# Fitting a minibinder to a GntR-family regulator

Our starting design was an 86-residue helical minibinder, and it had no convincing way of sitting on its target, a GntR-family DNA-binding transcriptional regulator from Alphaproteobacteria. All the structures and outcomes here came from computation, and none from experiment.

The target sequence, possibly one domain of the protein: MVVLDSQDSIGGGLHRRLRDDIIFGRFAPGSKLRLEQLRKHYDVSITTLREALPRLVSDGLIHFEPAKGFEVAAISARELREISDMRLLLEQHAIAQSFAKGGLDWEASVLAAHHKLSRMETRMLSGDRSVSEAWKRYDREFHAALISACGSPELLAAHDRIFDRFLRYQVLLVMFRGKEASDEHDALMAAALDHDADRAQRLLVQHIGACIDYTVAHGLLEDAQ

The starting binder: MEELRRRKERAIELKHQAWRAAAKAGEFNEETAELNRLGADVLEIVIDLINRDDEEARRRAPATIEEIDAVIEKFERFLEEMARQQ

Folding the sequences together gives this model.
């Protein structure tokens, strides 16, 4: 990362803050985003907000309707399935490329991301819920590390948007599946170090499917079907 | 076990009602975000107790139920306040 654009960091800072707040549930699904309220809360100019909000529309985290303005995206079982299908499609391809192209630096990055995630999962399993946001951030970093050597910035950008939407569901719907999820992450890391793309791809089908099954089994999200 | 299942169902219902009420009001605040996080944590604990139902879970259950009831009470107060503002 090169830090050469301090002027961009102001707008990027707001975009990141607002994106995180939406993902981590500070706005209810379907709530309106009124510019004056946001201006006061974030202590920024209206111009800065008008620059950041369209990017969040592009990210799929908010919607814009001419008569209604900006609204936080709703949630539904159908959308979760669609997002999960797209996440799986992107990650299946990216894993094949990443595991083929990744070298020792890539392996080190996967190990580092897994270590941070594993430490938070251990604390969650012991009942320490104070780390739940860090746990989700490291979950994101781990899955991003697995595909980071895929060689396609376009794929990585699309994945970022899809994963953020999936992550939001995990936060809103309380998707810590305990030791089972931790074991799945351990197995994915092991497959990455072995450069075994086929095993990682099978593990991902199970991993992502289990998240959806967990949500349905516990009635956490109504099924629109 | 029925008491835990009833609390799970009540917590889920209250969370969805709070989401709908907040969405209608268009309200952004830190309290709403905190309630969502607390509700999520409580639901995970309740679901874990229901699924495991072992001696350790039963031994912790009284304190855990008290924590669940405190969160349910916070949700109920939130919904009462939202209703008064309509």
């Amino acid at each position: 990362m090169v830090v050469l654009d301090s002027q961009d960091s102001i707008g990027g800072g707001l975009h990141r803050r607002l994106r995180d707040d939406i993902i981590f549930g500070r706005f209810a699904p379907g709530s309106k985003l009124r510019l004056e309220q946001l201006r006061k809360h974030y202590d920024v100019s209206i111009t800065t907000l008008r620059e950041a909000l369209p990017r969040l529309v592009s990210d799929g985290l908010i919607h814009f309707e001419p008569a209604k303005g900006f609204e936080v995206a709703a949630i539904s079982a159908r959308e979760l399935r669609e997002i999960s299908d797209m996440r799986l499609l992107l990650e299946q391809h990216a894993i094949a490329q990443s595991f083929a192209k990744g070298g020792l630096d890539w392996e080190a990055s996967v190990l580092a991301a897994h270590h941070k995630l594993s430490r938070m999962e251990t604390r969650m399993l012991s009942g320490d819920r104070s780390v739940s946001e860090a746990w989700k951030r490291y979950d994101r970093e781990f899955h991003a590390a697995l595909i980071s050597a895929c060689g396609s910035p376009e794929l990585l950008a699309a994945h970022d948007r899809i994963f953020d939407r999936f992550l939001r569901y995990q936060v809103l719907l309380v998707m810590f599946r305990g030791k089972e999820a931790s074991d799945e992450h351990d197995a994915l890391m092991a497959a990455a170090l072995d450069h075994d793309a086929d095993r990682a791809q099978r593990l991902l089908v199970q991993h992502i499917g289990a998240c959806i099954d967990y949500t349905v089994a516990h009635g956490l999200l109504e099924d629109a079907q | 076990m029925e008491e835990l299942r009833r609390r799970k169902e009540r917590a889920i219902e209250l969370k969805h009602q709070a989401w709908r009420a907040a969405a209608k009001a268009g309200e952004f605040n830190e309290e709403t975000a905190e309630l969502n996080r607390l509700g999520a944590d409580v639901l995970e604990i309740v679901i874990d107790l229901i699924n495991r139902d072992d001696e350790e879970a039963r031994r912790r259950a009284p304190a855990t139920i008290e924590e669940i009831d405190a969160v349910i009470e916070k949700f109920e107060r939130f919904l009462e306040e939202m209703a008064r503002q309509q």

We compared each variant with the best design so far, which I'll call the reference.

## The faces of helices 1 and 2

Here's the takeaway for W19L, in the binder's first helix: predicted binding deteriorated. Leucine offers less hydrophobic surface than tryptophan, but neither design had a reliable pose, so contacts could not explain the result. We kept the starting design.

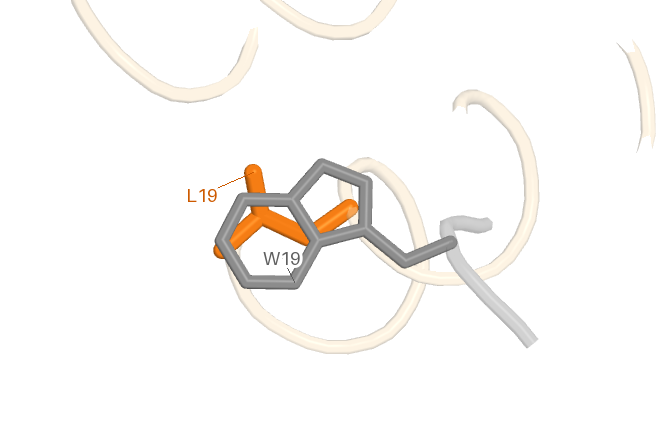
W19L, with the old binder laid onto the new pose and no target residue near enough to draw; in close-ups, old side chains are gray, new ones orange and target residues blue. Dashes in these pictures mark polar contacts in a single prediction; some don't hold up in repeat predictions, and the text doesn't count them.

What D41N did to predicted binding was strengthen it. A credible pose emerged, with the new asparagine on helix 2 resting against target Arg129. Removing a negative charge beside an arginine is not an obvious gain, so the contact alone did not explain this. The variant became the reference.

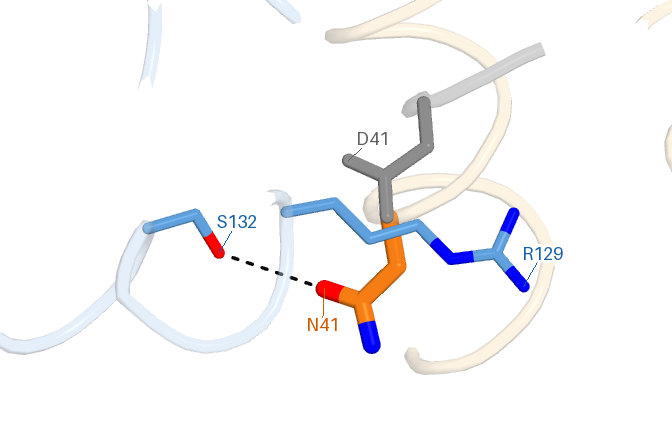
D41N beside target Arg129 and Ser132.

The effect of H16R on modelled binding was about neutral. On helix 1, His16 had hydrogen-bonded to the backbone of target Leu220, and arginine bonded to that of Gly219 instead. Both lay against target Glu222, although binder Arg20 lost its salt bridge to that residue. One backbone bond seemingly stood in for another, and we kept histidine.

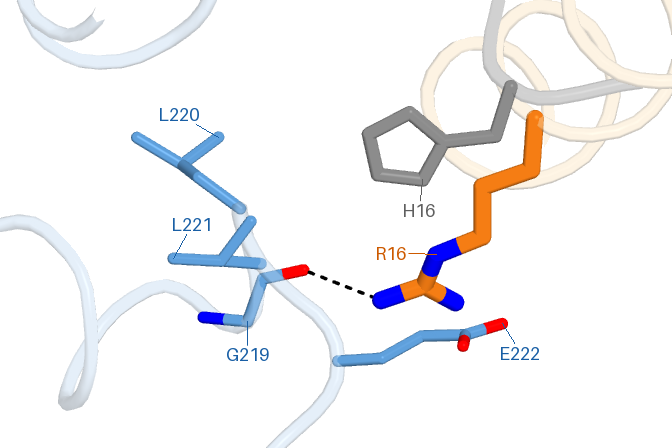
H16R with target Gly219, Leu220, Leu221 and Glu222.

For I47T, the computed verdict was strongly destabilizing for binding. Ile47, on helix 2, had only grazed target Tyr214, yet with threonine the pose became unreliable. A smaller, polar side chain may have weakened a hydrophobic patch or the helix itself. Isoleucine stayed.

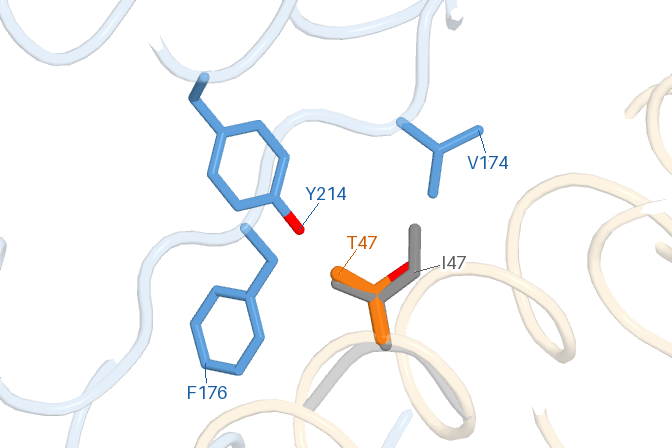
I47T laid onto the earlier pose, near target Val174, Phe176 and Tyr214.

## Around target His218 and Leu172

The takeaway for Q17E with N51E was that predicted binding improved. Position 17, on helix 1, had no lasting target contact before or after. On helix 2, Asn51 had just brushed target His218, whereas the longer glutamate lay against the ring and hydrogen-bonded to it. Binder Asn29 also gained a backbone-to-backbone hydrogen bond with target Arg26. Glu51 looked the likelier contributor, but neither mutation was tried alone. Both went into the reference.

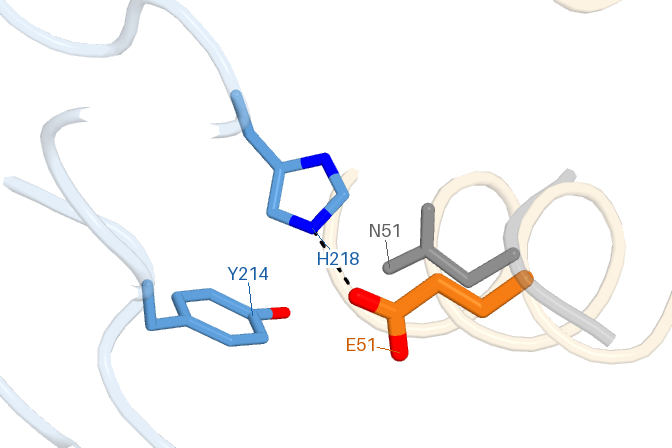
N51E near target Tyr214 and His218, with the old binder laid onto the new pose.

What K8N and W19L together did to modelled binding was weaken it. On helix 1, Lys8 had lightly touched target His218, and asparagine held no steady contact. Trp19 had nestled against target Pro29, Ile75 and Leu172, while leucine only skimmed Ala28 and Pro29. Binder Asn36 also lost its hydrogen bond to the backbone of target Val171 and its contact with Leu172. We could not divide the blame, and we kept neither mutation.

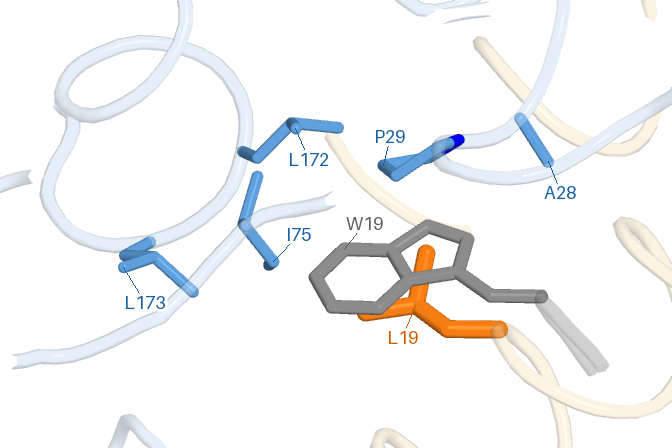
W19L among target Ala28, Pro29, Ile75, Leu172 and Leu173.

The effect of R37V with E44K, both on helix 2, was favorable for predicted binding. Arg37 had grazed target Ser132 and Glu133, and valine grazed Ser132 and Met175. Glu44 had formed a salt bridge with target Arg129 and leaned on Val174 and Phe176, while lysine lay against Arg177 and Tyr214. Its long hydrocarbon stem may suit the tyrosine ring, but the contacts did not clearly explain why giving up a salt bridge paid off. The pair was carried forward.

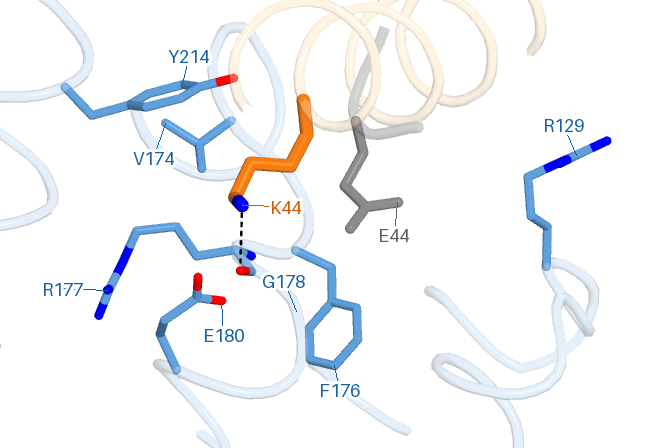
E44K with nearby target residues, including Arg129, Val174, Phe176, Arg177 and Tyr214.

## Helix 1 and the connecting loop

For K8H with A23Y, the computed verdict was heavily destabilizing. Lys8 had made marginal contact with target His218, and Ala23, farther along helix 1, had sat against target Gly30. The variant had no dependable pose. A tyrosine could well be too large for a spot so close to the target backbone, though this pair could not establish that. The reference stood.

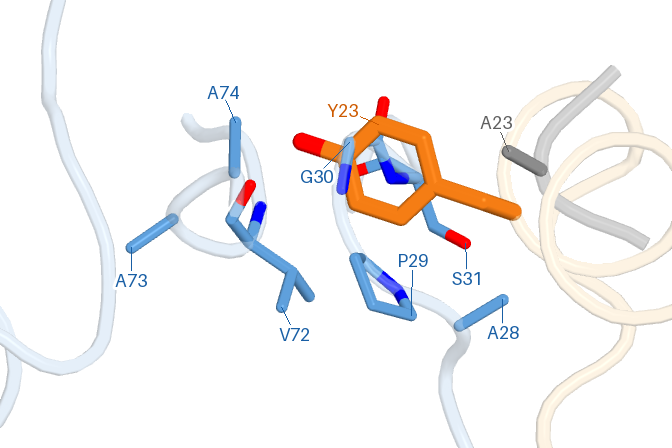
A23Y laid onto the earlier pose, near target residues including Pro29, Gly30 and Ser31.

Here's the takeaway for G26W with E27R, in the binder's loop: predicted binding deteriorated sharply. Gly26 had skimmed target Ser31, Lys32, Arg34 and Gln37, and Glu27 had skimmed target Arg26, Phe27 and Gln37. Afterward, the binder could not be placed reliably. Losing glycine's flexibility, adding bulk or bringing positive charge to an already basic surface could each have contributed. Both mutations were dropped.

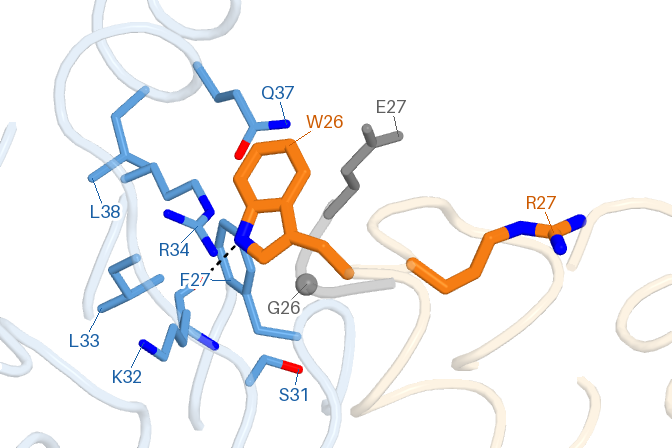
G26W and E27R near target residues including Phe27, Ser31, Lys32, Arg34 and Gln37.

What K15M did to modelled binding was weaken it greatly. Lys15, on helix 1, had hydrogen-bonded to the backbone of target Leu172. Methionine has similar reach but no side-chain donor, and it made only glancing contact there. Binder Asn36 again lost its hold on target Val171 and Leu172. I would infer that the lysine's amino group helped secure this part of the interface, and we retained it.

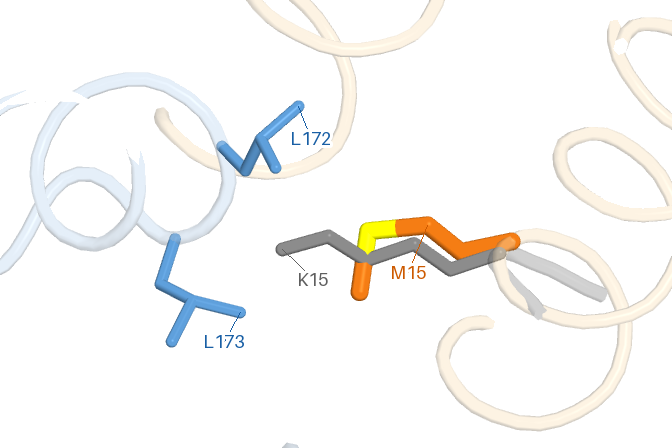
K15M beside target Leu172 and Leu173.

The effect of F28Y on predicted binding was essentially neutral. In the binder's loop, either ring sat against target Asp21, Arg26, Phe27 and His41. The added hydroxyl apparently fitted without contributing anything, so phenylalanine remained.

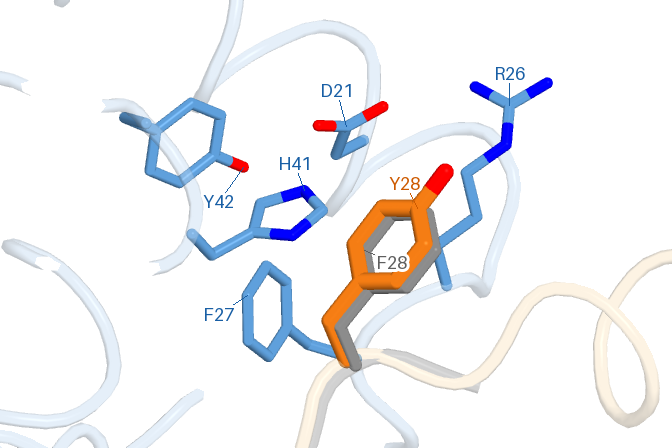
F28Y among target Asp21, Arg26, Phe27, His41 and Tyr42.

## Helix 2 and the target loop around Pro29

For I47A with D48E, the computed verdict was severely destabilizing. By now binder Ile47 rested on target Tyr214 and His218, while Asp48 had no persistent target contact. The variant lacked a trustworthy pose. As with threonine, lost hydrophobic bulk at position 47 was a plausible cause, though D48E could have played a part. We kept neither.

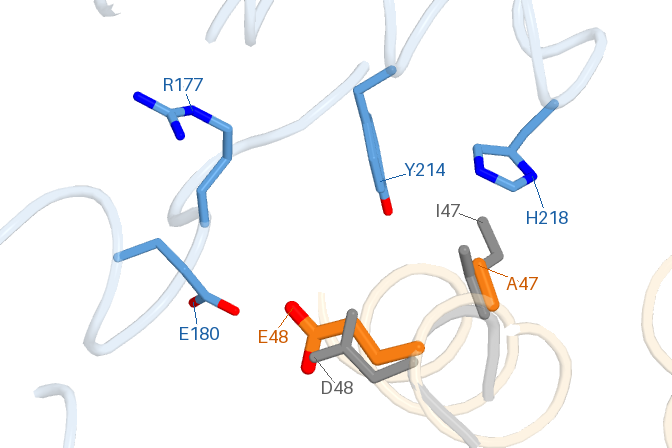
I47A and D48E laid onto the earlier pose, near target Arg177, Glu180, Tyr214 and His218.

The takeaway for A33I was that predicted binding fell steeply. Ala33, early in helix 2, had fitted against target Arg26, and isoleucine left the pose uncertain. The branched side chain probably needed more room than this close approach allowed. Alanine stayed.

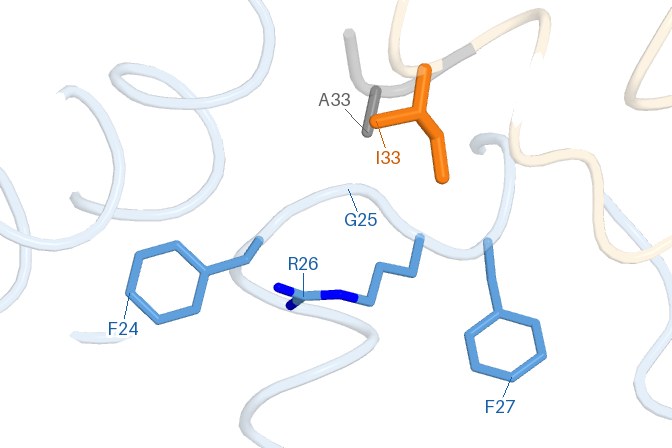
A33I beside target Phe24, Gly25, Arg26 and Phe27.

What A23Y alone did to modelled binding was weaken it drastically. Where alanine had met target Gly30, tyrosine again gave no reliable pose. This mutation was therefore damaging enough without K8H, most likely through crowding, and it was set aside.

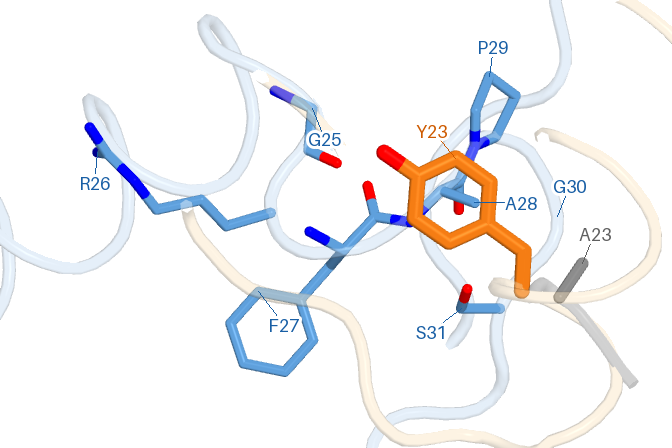
A23Y laid onto the earlier pose, along the target stretch from Gly25 to Ser31.

The effect of W19L on this reference was roughly neutral for predicted binding. Tryptophan had covered target Pro29, Ile75, Leu172 and Leu173, and leucine merely brushed Ala28 and Pro29. Binder His16 gained a hydrogen bond to the backbone of target Gly219, while binder Glu51 no longer lay against target His218. Those changes did not readily explain the tie. The same mutation had hurt the starting design, so its cost seemed to depend on the surrounding sequence. We kept tryptophan.

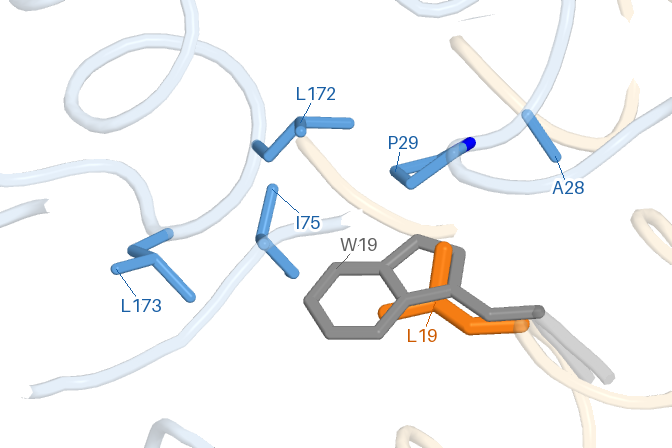
W19L with target Ala28, Pro29, Ile75, Leu172 and Leu173.

For T32Y, the computed verdict was stabilizing for binding. Thr32, on helix 2, had scarcely reached target Gly25, whereas tyrosine settled against target Ala28. Binder Trp19 gained a hydrogen bond to the backbone of target Pro29 and gave up its contact with Leu172. The larger ring plausibly filled space that threonine had left open. This variant became the reference.

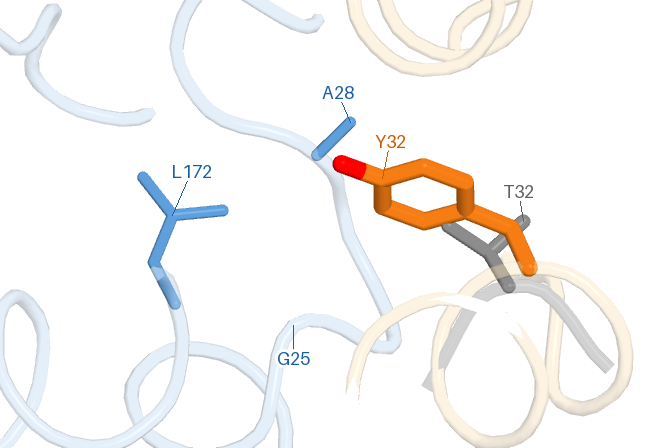
T32Y near target Gly25, Ala28 and Leu172.

## What the target wants

The best design overall carried Q17E, T32Y, R37V, D41N, E44K and N51E. It had a confidently modelled interface, and its predicted binding was far better than that of the start.

Its sequence: MEELRRRKERAIELKHEAWRAAAKAGEFNEEYAELNVLGANVLKIVIDLIERDDEEARRRAPATIEEIDAVIEKFERFLEEMARQQ

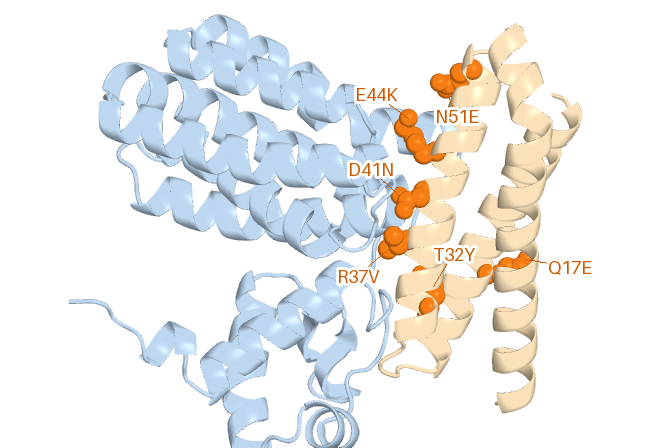
The final complex, with the target pale blue, the binder pale orange and side chains that differ from the start as orange spheres.

Along the target loop from Gly25 to Gly30, the predictions favored large and small side chains in particular places. Binder positions 28 and 32 suited aromatic rings, as did 19, although leucine was tolerated there in one background. Positions 23 and 33 suited alanine. Binder Asn29 and Glu30 held target Arg26 through a backbone hydrogen bond and a salt bridge.

Around target Leu172, the predictions favored a hydrogen-bond donor at binder position 15, where lysine joined Asn36 in bonding to the target backbone. Binder Val37 and Ala40 supplied nonpolar contacts with target Met175 and Val174, and neutral Asn41 was preferred to aspartate beside target Arg129.

At target Tyr214 and His218, the predictions favored hydrophobic Ile47, flanked by Lys44 and Glu51, each of which arrived with a second mutation. Binder Lys8 also hydrogen-bonded to His218, while binder Ile12 and His16 engaged target Leu220.

The changes to avoid, by these predictions, were adding bulk at binder positions 23 or 33, shrinking Ile47, removing the donor at 15, and putting tryptophan and arginine together at 26 and 27.